Nanobody variants against an ACT domain-containing protein

A histidine, the only one in the target sequence, sat on a helix at the binding site, near a short loop and a strand bearing both acidic and hydrophobic side chains. The target was an ACT domain-containing protein from Pelorhabdus rhamnosifermentans, possibly a single domain of it, and the binder was a 126-residue nanobody. All structures and binding effects here came from computation rather than experiment.

Target: MKEQLCMIVENQPNVLLRVFRLLARYGLNVDSLSVISTPDRRLLEITLIAEEESVNQQLVKMLHKLIEVVEVKLTGNQVFQKI

Starting nanobody: EVQLQASGGGLVQAGGSLRLSCAASGRTSNLLQTAWFRQAPGKEREFVTAIALASGWTSYTDSVKGRFTISRDNAKNTVYLEMNSLKPEDTAVYYCATGNTVTKRYPYDESKYDYWGQGTQVTVSS

Here is the predicted structure of the unmutated complex.
Amino acid sequence: MKEQLCMIVENQPNVLLRVFRLLARYGLNVDSLSVISTPDRRLLEITLIAEEESVNQQLVKMLHKLIEVVEVKLTGNQVFQKI
Amino acid sequence: EVQLQASGGGLVQAGGSLRLSCAASGRTSNLLQTAWFRQAPGKEREFVTAIALASGWTSYTDSVKGRFTISRDNAKNTVYLEMNSLKPEDTAVYYCATGNTVTKRYPYDESKYDYWGQGTQVTVSS
Repeated sequence: MKEQLCMIVENQPNVLLRVFRLLARYGLNVDSLSVISTPDRRLLEITLIAEEESVNQQLVKMLHKLIEVVEVKLTGNQVFQKI
Repeated sequence: EVQLQASGGGLVQAGGSLRLSCAASGRTSNLLQTAWFRQAPGKEREFVTAIALASGWTSYTDSVKGRFTISRDNAKNTVYLEMNSLKPEDTAVYYCATGNTVTKRYPYDESKYDYWGQGTQVTVSS
């Protein structure tokens, strides 16, 4: 199963490198990745899709601890499972 | 699917204490942040406090800082709100809410929370 991870991060020098190094430590098998700046260019919206088992609470904890990371959202099959 | 059960409300005199619980059941593995909101009669629902479930980061509205403490027990999928030095102004229905978003900037935004409990009444008398 696939998991979607969305992040809002402050657009600071080397922020993408810091985020991606952390993702690499968790061995994500990434299917897709997009990075879109907000219109004022102060924030980046990062969306990735990866295997569900590689996206976990420890990864979210570590991402949330990065000072530039404003928000992390998990959107997966659990959002679509009603009854 | 996630169900939240809020409990622990009741009637207490000013200066007293209460402890609220918010127990989550169902598919809880992707829950990232839980908050308490409250709604007094005739008022809009307002943010009280939030906790990030993985990191333990917390946020409090100014009027409850120093009096309320939010905590979590991830093994029990339960979040607690310890309310001390209660005032009549704290009288409200308290709702817990949780979801798949952890946010430092917008913990007060109700749209960040996907699942809501039924609420528990807290009444603080003079």

Residues were numbered sequentially along each chain, not by an antibody scheme. The starting model placed the nanobody's CDR1 near target Gln57 and Leu74, CDR2 against the helix at Lys61 and His64, and CDR3 along the strand from Val70 to Leu74. Every change was made in the nanobody, and each variant was compared with the baseline, the best design up to that point.

1. T101M with K104A, both in CDR3, was predicted to be very harmful. Thr101 had rested against target Glu71 and Lys73, while Lys104 had hydrogen-bonded to the backbone of target His64, Leu66 and Val69. Alanine cannot supply that amine, a plausible cause, though the variant could not be placed reliably and the methionine may also have contributed.

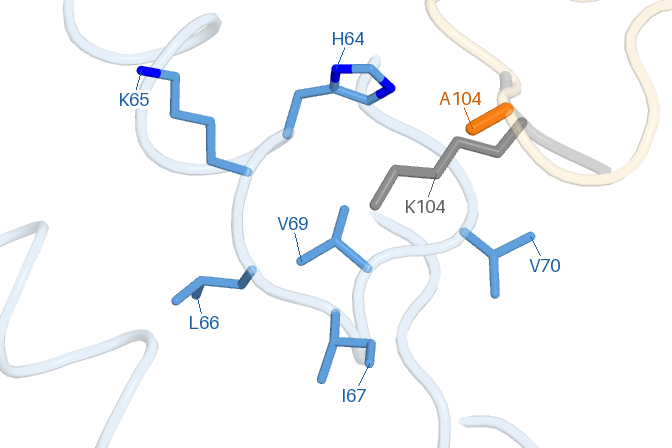
K104A near target His64, Leu66, Val69 and Val70, with the old side chain in gray, the new one in orange and target residues in blue. Here and below, any dashes link polar atoms that lie close in one sampled model; the description keeps to bonds found in a majority of the models.

2. A54G in CDR2 and Y106R in CDR3 together scored far below the baseline. Ala54 had touched target Lys61, and Tyr106 had only grazed target Glu71. Glycine removes a methyl group and loosens the backbone, but these modest contacts did not explain so large a drop, and no trustworthy new pose emerged.

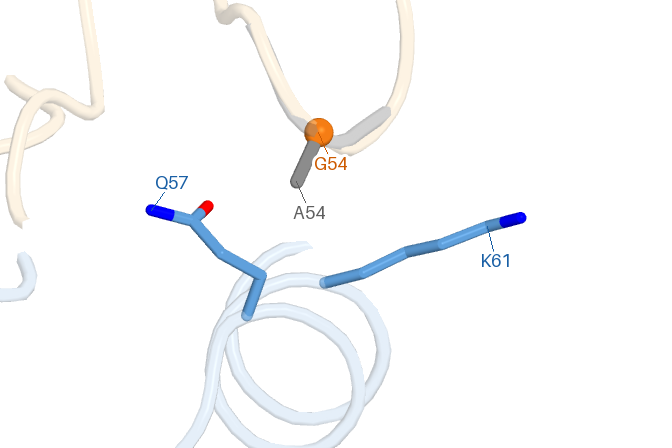
A54G near target Gln57 and Lys61, with the variant laid onto the earlier design's pose.

3. The CDR3 pair N100K and K104G ranked much worse. Asn100 and Lys104 had formed main-chain hydrogen bonds with target Leu74 and Val70, respectively, and the new binding geometry was uncertain. Glycine could in principle keep such a bond, but not the lysine side chain's grip on the target loop, which again pointed to position 104 without isolating it.

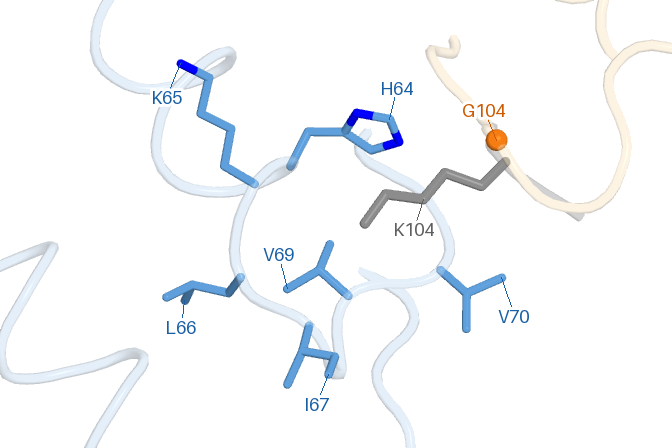
K104G near target His64, Leu66, Val69 and Val70.

4. Combining N100G, V102I and R105Y in CDR3 was predicted to destabilize the complex severely, leaving no dependable pose. Val102 had fitted against target His64 and Val72, and Arg105 had formed a salt bridge with target Glu10. Isoleucine might have crowded that space, tyrosine lacks the positive charge, and glycine might have loosened the main-chain pairing with target Leu74.

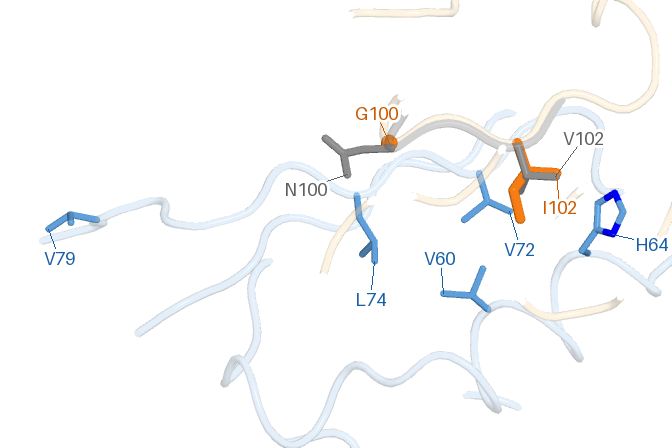
V102I and N100G near target Val60, His64, Val72 and Leu74.

5. T103M and R105L, also in CDR3, scored below the baseline. Met103 still lay against target Glu71 but lacked threonine's hydrogen bond, and Leu105 kept the contact with target Val70 but lost the salt bridge to Glu10. Nanobody Asn100 gained contacts with target Lys73 and Leu74, which apparently did not make up for leaving two glutamates with greasy neighbors.

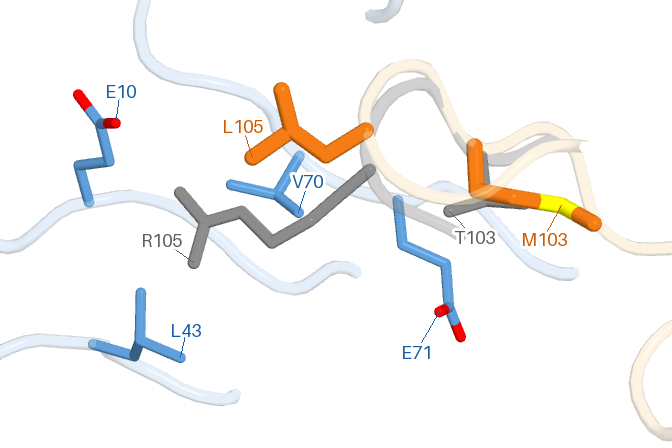
T103M and R105L near target Glu10, Val70 and Glu71.

6. A54L in CDR2 plus N100P in CDR3 was predicted to be harmful. Leucine added bulk where alanine had met target Lys61, and proline, which has no backbone NH, could have disturbed the pairing between position 100 and target Leu74. The model was too uncertain to confirm either idea.

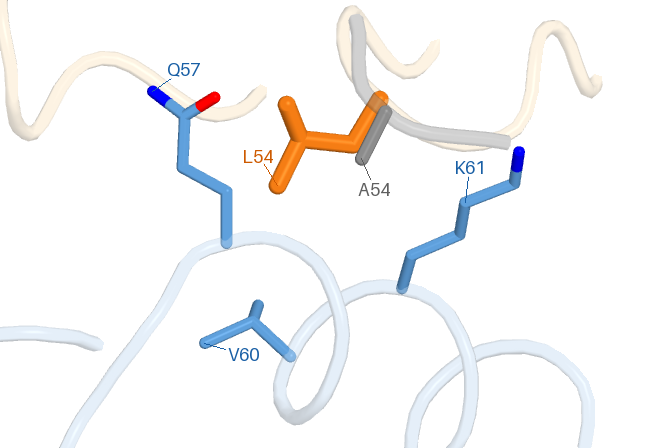
A54L near target Gln57, Val60 and Lys61.

7. With T101Y and D114P in CDR3, the variant ranked far worse. A large ring replaced the compact threonine beside target Glu71 and Lys73 and may have fitted poorly. Asp114 had made no lasting contact with the target, though proline there could have reshaped the loop. No reliable pose was available to separate these effects.

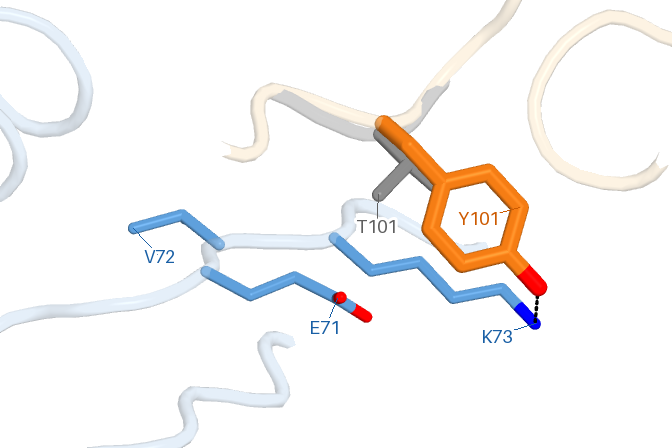
T101Y near target Glu71, Val72 and Lys73.

8. N30H in CDR1, A52S in CDR2 and T101Y in CDR3 were jointly predicted to be strongly destabilizing. Asn30 had hydrogen-bonded to target Glu3 and leaned on Leu74, whereas Ala52 had merely brushed target His64. The binding mode again became unclear. Tyr101 was shared with the previous variant, making it a suspect, although it was never tested alone.

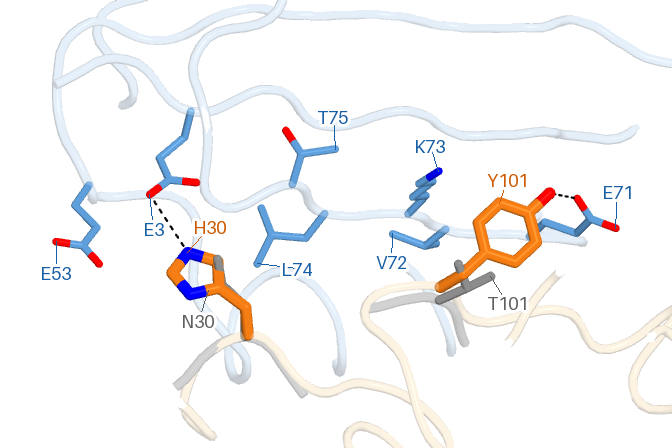
N30H and T101Y near target Glu3, Glu71, Lys73 and Leu74.

9. The CDR1 changes N30V and L32D scored well below the baseline and yielded no credible pose. Valine could not reproduce asparagine's hydrogen bond to target Glu3. Leu32 had covered target Val60 and Leu74, and burying an aspartate against that hydrophobic patch would probably have been costly.

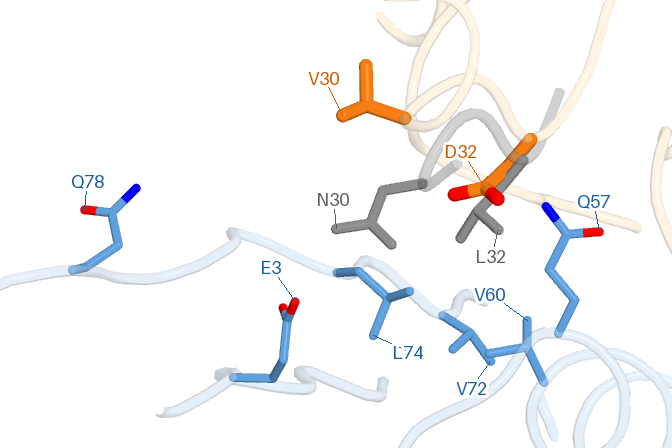
L32D and N30V near target Glu3, Val60, Val72 and Leu74.

10. S55D in CDR2 with N100R in CDR3 was predicted to stabilize the complex. Asp55 kept serine's hydrogen bond to target His64 and added contact with Lys61, a suitable neighbor for a negative charge. Arg100 preserved the main-chain bond to target Leu74 and also lay against that residue, while nanobody Lys112 gained packing against target Glu71. Either change could have driven the gain, and both entered the baseline.

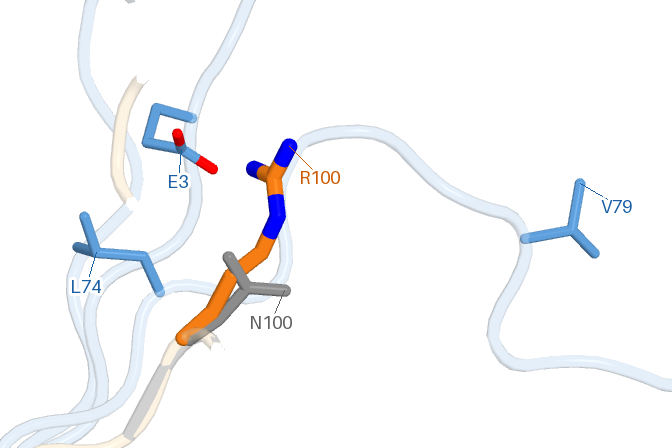
N100R near target Glu3, Leu74 and Val79.

11. L31Y in CDR1 and V102T in CDR3 ranked worse than this new baseline. Leu31 had made a backbone hydrogen bond to target Gln57, which Tyr31 hardly reached. Thr102 kept valine's contacts with target His64 and Val72 and even added a hydrogen bond to the histidine. The lost CDR1 bond, or a hydroxyl in a partly hydrophobic spot, may have outweighed that addition.

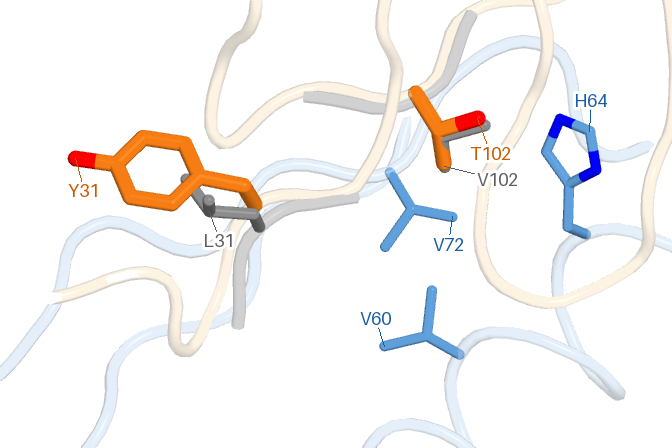
V102T and L31Y, with target Val60, His64 and Val72.

12. The CDR2 pair A54S and W57S was predicted to be helpful and was carried forward. Ser54 stayed against target Lys61, while Ser57 gave up nearly all of tryptophan's contact with target His64. Nanobody Lys104 gained contact with target Val69. Removing the large ring may have let the loops settle, but the contacts did not clearly account for the improvement.

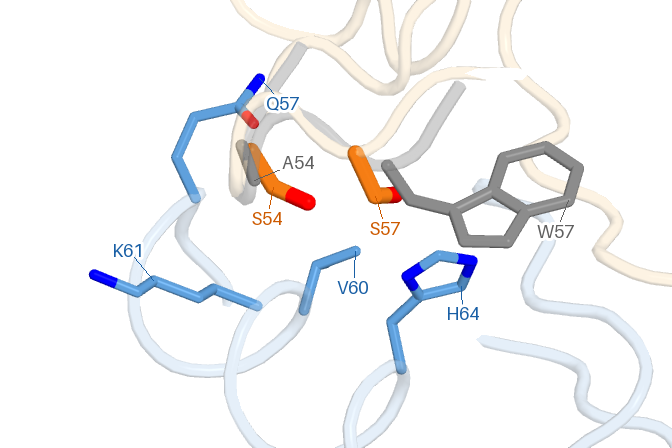
A54S and W57S near target Gln57, Lys61 and His64.

13. R100H with T101S in CDR3 scored far below the baseline. His100 retained the main-chain bond to target Leu74 but lost arginine's packing there, and nanobody Lys104 lost its packing on target Val69. Ser101 still touched target Glu71 and Lys73 and added a hydrogen bond to Glu71. A looser fit may have mattered more than the extra bond, although the drop was larger than these differences suggested.

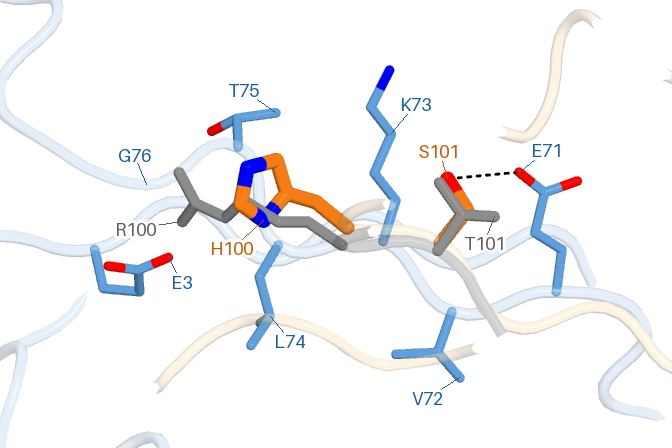
R100H and T101S near target Glu3, Glu71, Lys73 and Leu74.

14. Together, S54N and D55N in CDR2 were predicted to destabilize the complex. Both asparagines still met target Lys61, and Asn55 kept the hydrogen bond to target His64, but nanobody Leu31 lost its backbone bond to target Gln57. Removing the negative charge beside Lys61, or shifting the neighboring CDR1 with a larger residue at 54, could have explained the result.

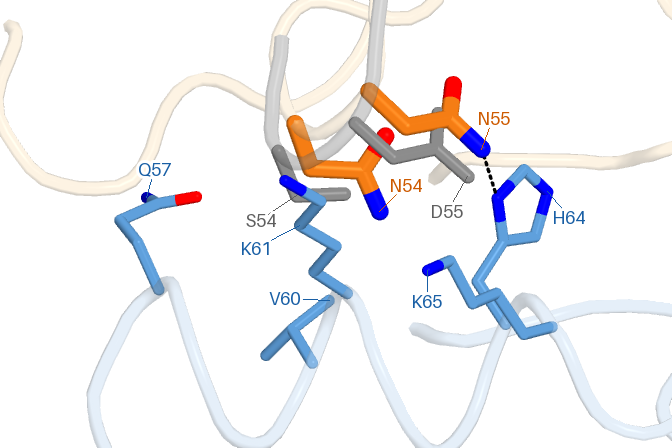
S54N and D55N near target Gln57, Lys61, His64 and Lys65.

15. L53I in CDR2 and T103G in CDR3 were predicted to be highly harmful. Position 53 lost only a faint contact with target Gln57. Thr103 had sat against target Glu71, whereas glycine just skimmed His64, Val70 and Glu71. Lost packing and added flexibility in the middle of the strand-binding segment seemed the likelier cause.

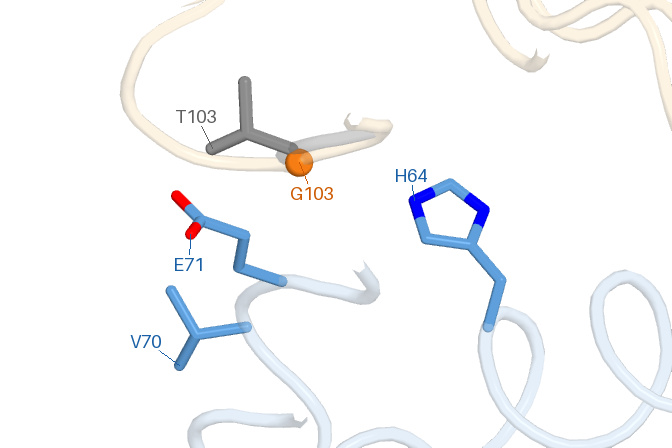
T103G near target His64, Val70 and Glu71.

16. N30R in CDR1, with Y106K and D114E in CDR3, ranked better and became the baseline. Where asparagine had offered a hydrogen bond to target Glu3, Arg30 formed salt bridges with both Glu3 and Glu52 while staying against Leu74. Nanobody Arg105 also gained packing against target Glu10. Positions 106 and 114 had no persistent target contact before or after, so the arginine offered the most direct explanation, though it was not isolated.

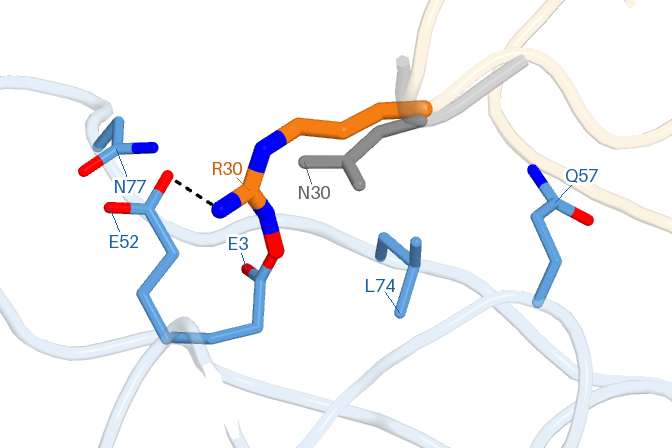
N30R near target Glu3, Glu52 and Leu74.

Variant 16 was the best design overall, carrying N30R, A54S, S55D, W57S, N100R, Y106K and D114E. It ranked far better than the starting nanobody, and its interface was predicted with confidence.

Final nanobody: EVQLQASGGGLVQAGGSLRLSCAASGRTSRLLQTAWFRQAPGKEREFVTAIALSDGSTSYTDSVKGRFTISRDNAKNTVYLEMNSLKPEDTAVYYCATGRTVTKRKPYDESKYEYWGQGTQVTVSS

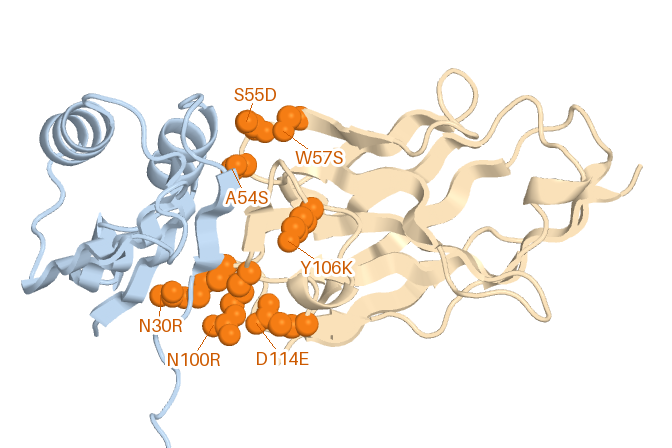
The whole final complex, with the target in pale blue, the nanobody in pale orange and side chains that differ from the start as orange spheres.

The predictions favored a CDR3 whose backbone at 100, 102 and 104 paired with target Leu74, Val72 and Val70. Along that segment they favored arginine at 100, compact branched side chains at Thr101, Val102 and Thr103, and Lys104 reaching the backbone of target His64, Leu66 and Val69. The target's glutamates were best met by positive residues: nanobody Arg30 for Glu3 and Glu52, Arg105 for Glu10, and Lys112 for Glu71. Hydrophobic Leu32 covered target Val60 and Leu74, and the CDR1 backbone at 29 and 31 held target Gln57. Facing target Lys61 and His64, the preferred CDR2 had small residues at 54 and 57 and an aspartate at 55.

Since changes always came in groups, the cautions apply to combinations. The predictions disfavored variants that removed the Lys104 or Arg105 side chain, put glycine or proline into the strand-binding segment, placed a bulky ring at 101, or charged position 32. An extra hydrogen bond was not enough to improve a variant that lost contacts elsewhere.